# Designing a nanobody against an MmcQ/YjbR family protein

The target is an MmcQ/YjbR family DNA-binding protein from Actinomycetes.

Target sequence: MKSGKKLQKAARKEAEKLPGVQVAHPFGPDYETYQVAGKIFLLLARVPRESAGQGIDENLRGKRALILKSDPLDAETLRGKYPEIGPGYHMNKKHWLTVVNGESIKKKLVQELVVDSYRLVVETLPKAEQPGKHS

Starting nanobody: DVQLVESGGGLVQPGGSLRLSCAASGDNVSIRNSGWYRQAPGKQRELVATINKGDETNYADSVKGRFTISRDNAKNTVYLQMNSLRPEDTAVYYCNALLEINGEDLEQYWGQGTLVTVSS

Modelled complex:
């Protein structure tokens, strides 16, 4: 349904709502990092086309993508359910997902994945550094 | 401890060559994306070259055709080969990288810089 640009726009909009988020473009305008307290929870980038990755699914190569942190068990389930979801284009990286656009990928799923990634990263921070405490 | 260390800077004549290295060190770290920046005295830091995991490269117009970025994954090292150096290439050169730590965290790191001086 959505283009890769629309996929990334949905993720960006959700990430910008989250407390304490900082954005950078360390490698040019098409490479966006979303960070909380110096740790990245969302990357907007393209999947490499060639040579570096024998483990990159061919259907993901060259596409605009979200790279997100996920719980390892949830990540395994998501990769099994969605052909648009692969490992974080490193074969031995079970904590990160690559998400590209496709008919199975709805805006609500993108929003949930962004929030879940953010939450996982925030949980690694000392409590004094955690933004927006809600309890 | 996780760090990026640049090396290979020095004094060179115009038209000469230098090869800069940027090594990532620390337990269970790998370079994901990296680039070289430079900062001349009194100027803002500028992006010089980038390389991603797929070996796709990009260069500033001012260095295109003269500089080549490359990487060696086994050594966790990124290189900048600088040929046909000009006095205007004089700057402190900084490595910047996204490092994946323990297969879990992604963090951005800067090296401390290495000075390149191009002068007769």
């Amino acid at each position: 349904m959505k283009s890769g640009k629309k996929l990334q726009k949905a993720a960006r909009k959700e990430a910008e709502k989250l407390p304490g988020v900082q954005v950078a473009h360390p490698f040019g305008p098409d490479y966006e990092t979303y960070q909380v307290a110096g740790k990245i929870f969302l990357l907007l980038a393209r999947v490499p086309r060639e040579s570096a990755g024998q483990g990159i699914d061919e259907n993901l190569r060259g596409k605009r993508a979200l790279i997100l942190k996920s719980d390892p068990l949830d990540a395994e389930t998501l990769r099994g359910k969605y052909p648009e979801i692969g490992p974080g284009y490193h074969m031995n990286k079970k904590h990160w997902l690559t998400v590209v656009n496709g008919e199975s990928i709805k805006k609500k799923l993108v929003q949930e994945l962004v929030v879940d990634s953010y939450r996982l990263v925030v949980e690694t921070l000392p409590k004094a550094e955690q933004p927006g405490k809600h309890s | 401890d996780v760090q990026l260390v640049e090396s290979g800077g020095g004094l060179v004549q115009p038209g000469g060559s230098l090869r800069l290295s940027c090594a990532a060190s620390g337990d269970n770290v790998s370079i994901r994306n990296s680039g070289w920046y430079r900062q001349a005295p009194g100027k803002q830091r500028e992006l010089v070259a980038t390389i991603n995991k797929g070996d796709e490269t990009n260069y500033a117009d001012s260095v295109k055709g003269r500089f080549t970025i490359s990487r060696d994954n086994a050594k966790n090292t990124v290189y900048l080969q600088m040929n046909s150096l000009r006095p205007e290439d004089t700057a402190v050169y900084y490595c910047n990288a996204l490092l994946e730590i323990n297969g879990e965290d992604l963090e951005q790191y800067w090296g401390q810089g290495t000075l390149v001086t191009v002068s007769s």

All structures here are computed, so every effect on binding is a prediction rather than a measurement.

## Step 1

Q: Binder E56 in CDR2 grazes target P48 and R49, while D105 in CDR3 forms salt bridges with target K39 and K69. What do E56P and D105E do together?

A: They are expected to hurt greatly, so the starting nanobody remains the parent sequence. No reliable binding pose emerges. Proline may distort CDR2, or the longer glutamate may fit the lysines poorly, but the effects cannot be separated.

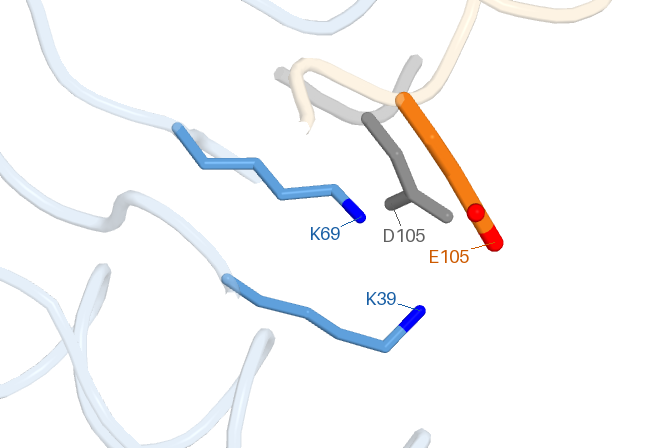
D105E near target K39 and K69, with the old side chain gray, the new one orange and target residues blue. Only one of the repeated predictions is pictured each time, with dashes for its possible hydrogen bonds; only those that persist from model to model count as bonds in the text.

## Step 2

Q: In CDR3, G103 lightly touches target H95, and Q108 brushes target P26 and Q35. How do G103N and Q108L affect binding?

A: The variant is expected to be a much stronger binder and becomes the parent sequence. N103 hydrogen-bonds through its backbone to target N92, and L108 rests against target P26. Binder N96 also gains contact with target F27 and a hydrogen bond to the P26 backbone. Leucine plausibly suits the nonpolar proline ring better than glutamine does, though either substitution could supply the gain.

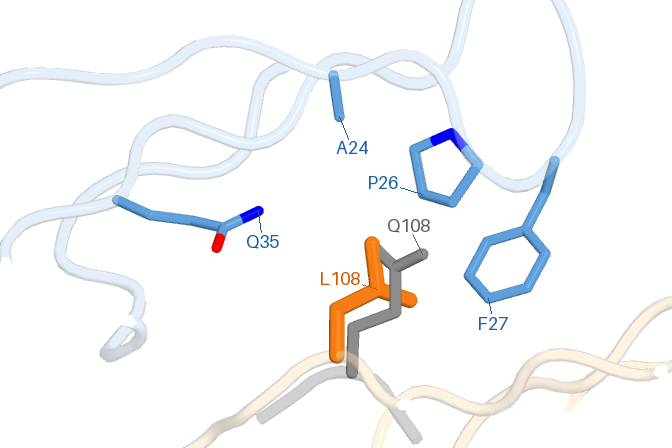
Q108L beside target A24, P26, F27 and Q35.

## Step 3

Q: L106 in CDR3 shares a backbone-to-backbone hydrogen bond with target I40, and its side chain nestles among I40, M91 and W96. What follows from L106S?

A: A much weaker binder is expected, and leucine stays. Serine touches target M91 and hydrogen-bonds to the H90 backbone, but loses I40, as does binder L98. New contacts from binder D105 and E107 do not compensate. Serine is probably too small and polar for this hydrophobic patch.

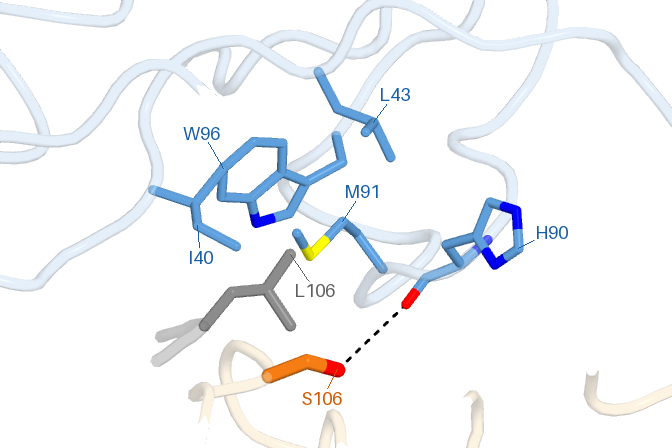
L106S among target I40, L43, H90, M91 and W96.

## Step 4

Q: G35 in CDR1 only skims target F27, and the backbone of G54 in CDR2 hydrogen-bonds to target Y89. What happens with G35R and G54A?

A: The pair is expected to hurt severely and is dropped. The nanobody docks differently, with R35 forming salt bridges to target D71 and D74 and A54 making no lasting contact. The original pose may lack room for arginine, although alanine could also disturb CDR2.

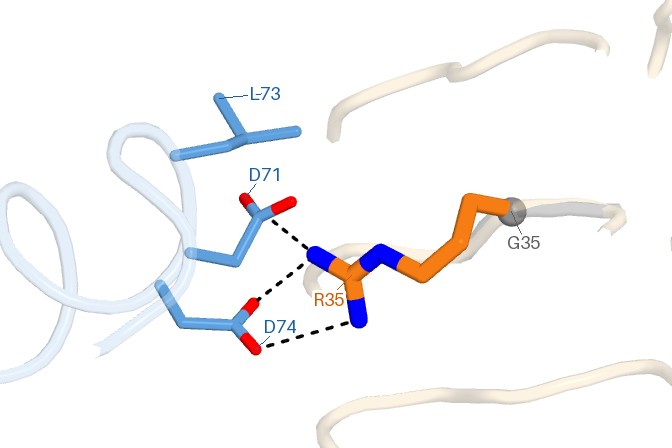
G35R near target D71, L73 and D74, with the old binder laid onto the new pose.

## Step 5

Q: E104 in CDR3 forms a salt bridge with target K69, touches H95 and hydrogen-bonds through its backbone to W96. Binder L106 lies against target I40, M91 and W96. What is the effect of E104M with L106H?

A: This design is expected to be a far weaker binder than the parent sequence. M104 keeps the target H95 and W96 contacts but loses K69. H106 hydrogen-bonds to target W96 and the N92 backbone, yet leaves I40. Losing the charge pair, the aliphatic packing or both could account for the result.

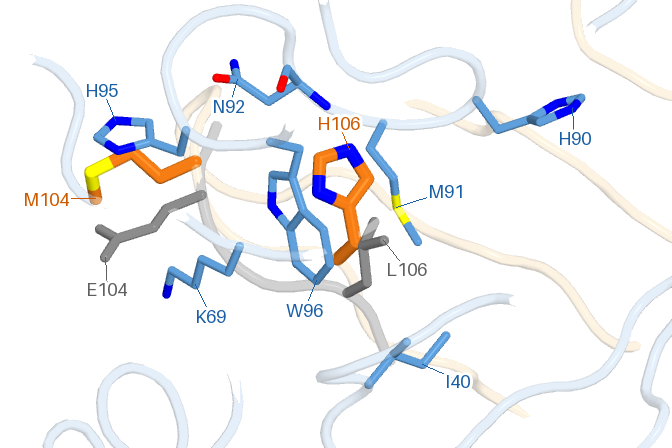
L106H and E104M with target I40, K69, H90, M91, N92, H95 and W96.

## Step 6

Q: Binder L106 still contacts target I40, M91 and W96. What does L106D do on its own?

A: It is expected to hurt greatly and is discarded. The complex cannot be modelled with confidence, so there are no new contacts to interpret. Burying a carboxylate among nonpolar side chains is likely to be costly.

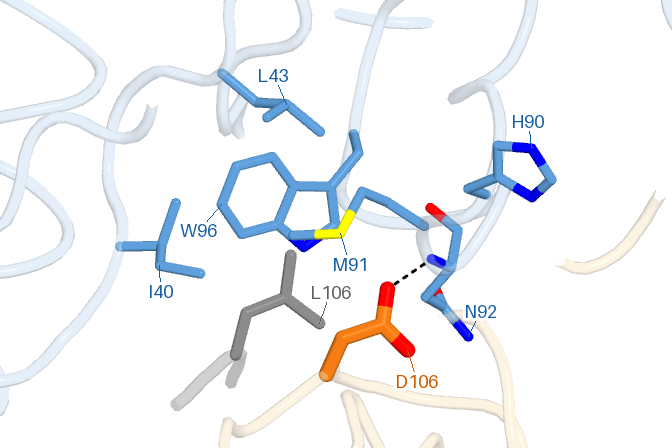
L106D with target I40, L43, H90, M91, N92 and W96.

## Step 7

Q: In the parent sequence, binder E56 leans on target P48. How does E56G compare?

A: Predicted binding is about the same, and glutamate stays. Glycine makes no steady contact, while binder K53 gains a hydrogen bond to the target H90 backbone. The glutamate side chain seems to contribute little here.

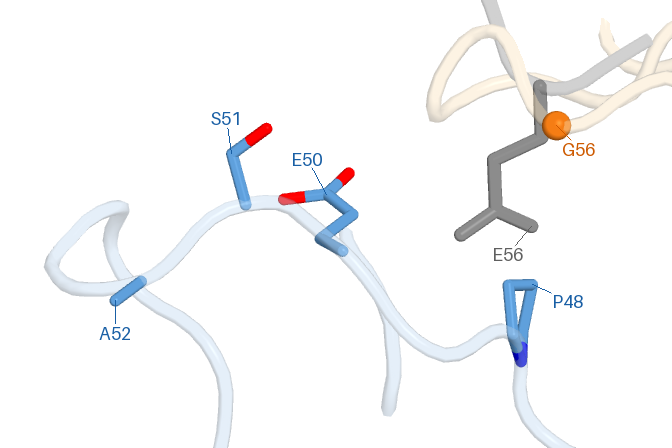
E56G near target P48, E50, S51 and A52.

## Step 8

Q: N33 in CDR1 sits against target F27 and Y31, and N52 in CDR2 grazes target P48 and Y89. What comes of N33D with N52T?

A: Little change in binding is expected, and neither is kept. D33 retains both aromatic contacts and adds hydrogen bonds to target Y31 and H90, while T52 just reaches target Y89. Binder R32 loses its bond to the target Y89 backbone. That loss, or the cost of stripping water from aspartate, may cancel the gains.

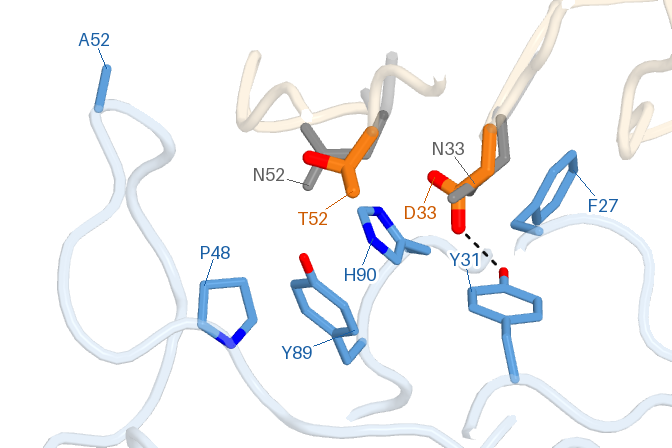
N33D and N52T with target F27, Y31, P48, A52, Y89 and H90.

## Step 9

Q: R32 in CDR1 hydrogen-bonds to the target Y89 backbone and lies along H90 and M91. What does R32L do?

A: This substitution is expected to help, and it enters the parent sequence. L32 keeps only the contact with target M91, which binder E100 now touches too. A compact hydrophobic side chain probably suits the methionine better than a flexible, charged one, even at the price of a hydrogen bond.

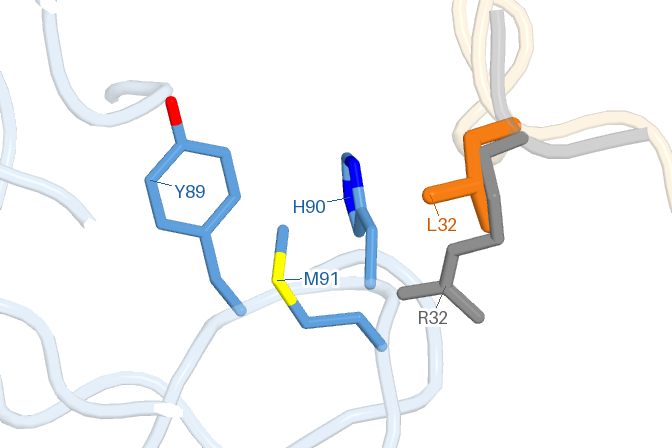
R32L beside target Y89, H90 and M91.

## Step 10

Q: Binder N33 touches target F27 and Y31, and binder L106 touches target I40, M91 and W96. How do N33I and L106V fare?

A: Together they are expected to neither help nor hurt, so the parent sequence stands. I33 adds contact with target H90, and V106 preserves leucine's contacts, including the backbone bond to target I40. Other contacts are both gained and lost. Position 106 appears to tolerate a smaller aliphatic residue, at least alongside I33.

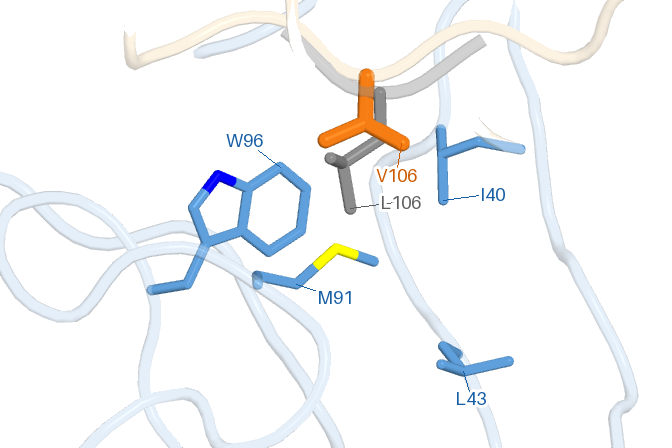
L106V among target I40, L43, M91 and W96.

## Step 11

Q: Binder E56 now only brushes target P48. What is the effect of E56Q?

A: The variant is expected to bind about as well as the parent sequence, which is retained. Glutamine makes fuller contact with target P48, but neither that contact nor the lost charge seems to matter much.

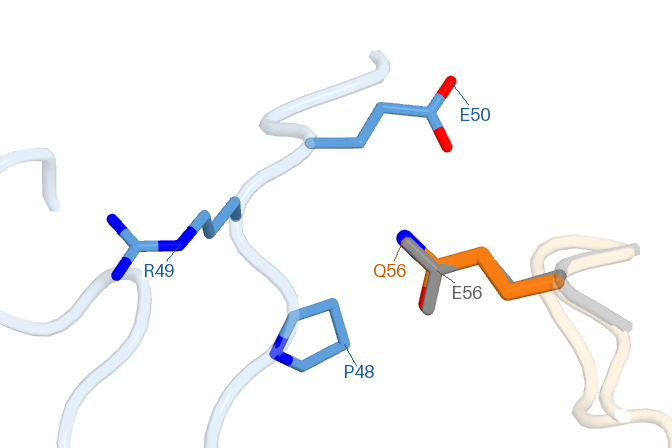
E56Q near target P48, R49 and E50.

## Step 12

Q: K53 in CDR2 rests on target H90. N96 in CDR3 touches target F27 and hydrogen-bonds to the P26 backbone. What happens with K53H and N96Y?

A: A weaker binder is expected, and both are dropped. H53 contacts target P48, Y89 and H90. Y96 touches target P26 but loses the hydrogen bond and F27, while binder Y37 loses its bond to the target H25 backbone and its packing against P26. The added tyrosine may crowd this loop, though histidine's share is unknown.

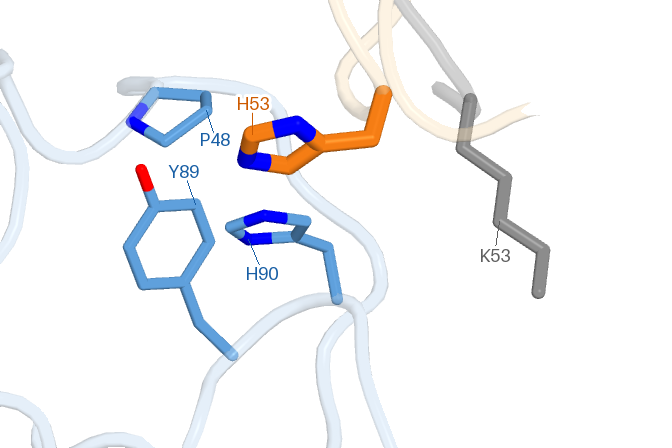
K53H beside target P48, Y89 and H90.

## Step 13

Q: Binder K53 still lies against target H90. What does K53R change?

A: Binding is expected to stay level, and lysine remains. Arginine keeps the contact and adds a hydrogen bond to the target H90 backbone, perhaps merely replacing one made with water.

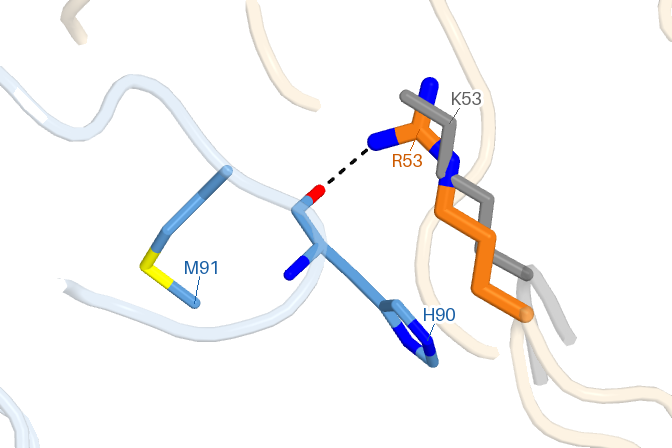
K53R beside target H90 and M91.

## Step 14

Q: In CDR2, G54 and E56 make glancing contact with target H90 and P48, respectively. What follows from G54L with E56R?

A: The combination is expected to hurt and is set aside. L54 meets target Q54 and H90, and R56 forms a salt bridge with target E50, so the contacts do not explain the decline. As in step 4, CDR2 may need glycine's backbone freedom, but neither step isolates that position.

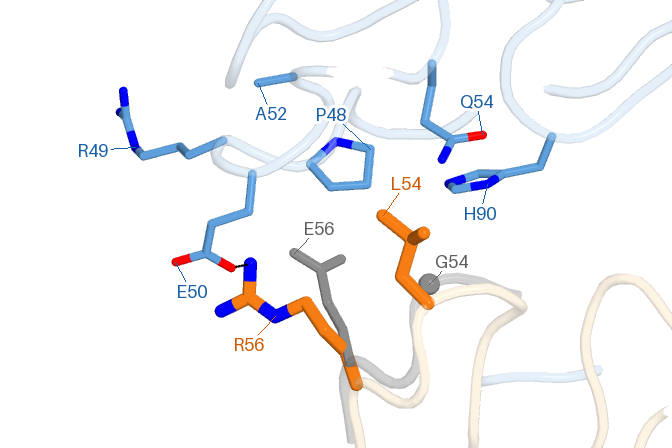
G54L and E56R with target P48, R49, E50, A52, Q54 and H90.

## Step 15

Q: With binder E56 still skimming target P48, how does E56H compare?

A: No real difference in binding is expected, and the parent sequence is unchanged. Histidine settles against target P48. Together with the glycine and glutamine variants, this suggests a tolerant position.

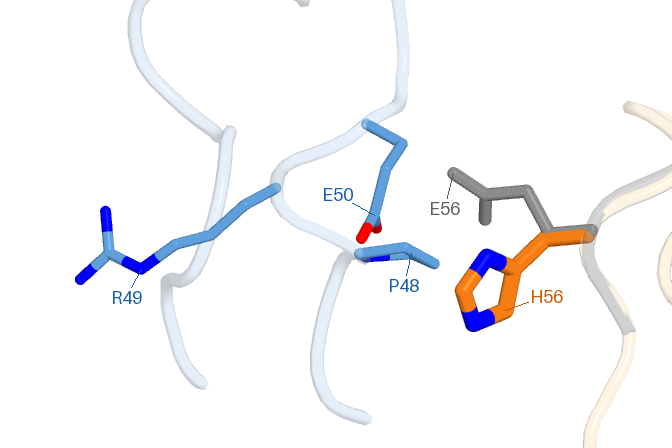
E56H near target P48, R49 and E50.

## Step 16

Q: Binder K53 touches target H90, and L98 in CDR3 sits among target F27, Y31, I40 and L43. What do K53P and L98I do?

A: The result is expected to be a stronger binder and becomes the parent sequence. Both positions keep their partners, while binder N33 gains a hydrogen bond to target Y31 and binder E56 gains one to the target R49 backbone. Proline may steady CDR2, and isoleucine may fit the hydrophobic cluster more closely, but neither can be credited alone.

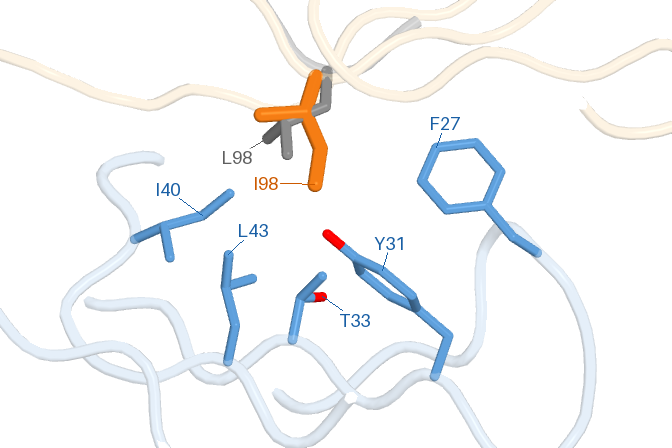
L98I among target F27, Y31, T33, I40 and L43.

## Step 17

Q: Binder E56 now hydrogen-bonds to the backbone of target R49 and E50, and binder L106 contacts target I40, M91 and W96. What is the effect of E56L with L106E?

A: They are expected to hurt greatly, and neither is kept. L56 trades the hydrogen bonds for contact with target P48. E106 keeps the backbone bond to target I40 and gains a salt bridge to K69 and a hydrogen bond to W96, but no longer packs against I40. As the other polar residues at 106 suggest, such bonds probably cannot replace hydrophobic packing, though E56L may contribute.

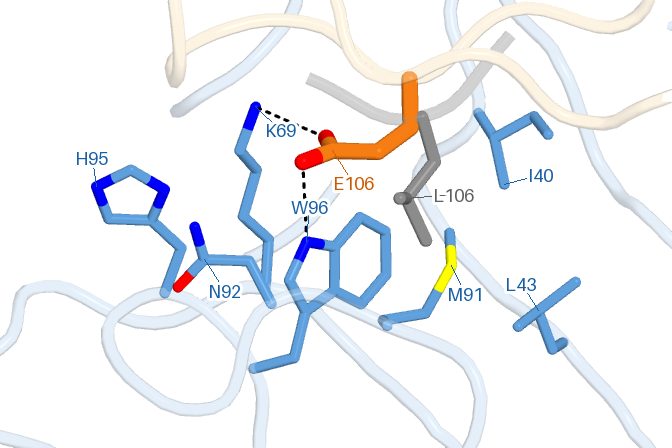
L106E with target I40, L43, K69, M91, N92, H95 and W96.

## The final design and what the target wants

The best design carries R32L, K53P, L98I, G103N and Q108L. It is expected to be a much stronger binder than the starting nanobody, and its interface is modelled with confidence.

Final sequence: DVQLVESGGGLVQPGGSLRLSCAASGDNVSILNSGWYRQAPGKQRELVATINPGDETNYADSVKGRFTISRDNAKNTVYLQMNSLRPEDTAVYYCNAILEINNEDLELYWGQGTLVTVSS

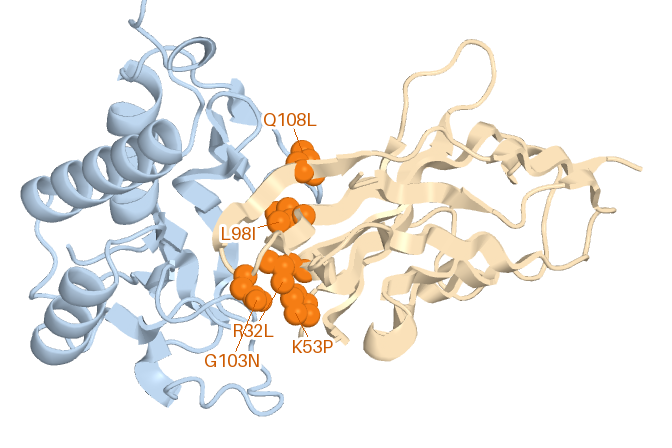
The final complex, with the target pale blue, the binder pale orange and side chains that differ from the start as orange spheres.

The predictions most clearly favor an aliphatic side chain at binder position 106, covering target I40, M91 and W96 while its backbone pairs with I40. They also favor leucine over arginine at binder position 32, against target M91. Binder I98 in the cluster around target F27, L108 on target P26, P53 on target H90 and N103 beside target N92 are supported only as members of pairs.

Polar contacts surround this core. Binder Y37 and N96 hydrogen-bond to the target backbone at P26, and binder N33 to target Y31, while the binder's acidic E104 and D105 meet the target's K39 and K69 patch. The predictions favor retaining N96, E104, D105, G35 and G54 in the binder, although each is changed only alongside another residue. Binder position 56 accepts glycine, glutamine or histidine with little predicted effect.

Above all, the predictions favor avoiding polar or charged residues at binder position 106, even when they offer new hydrogen bonds or a salt bridge.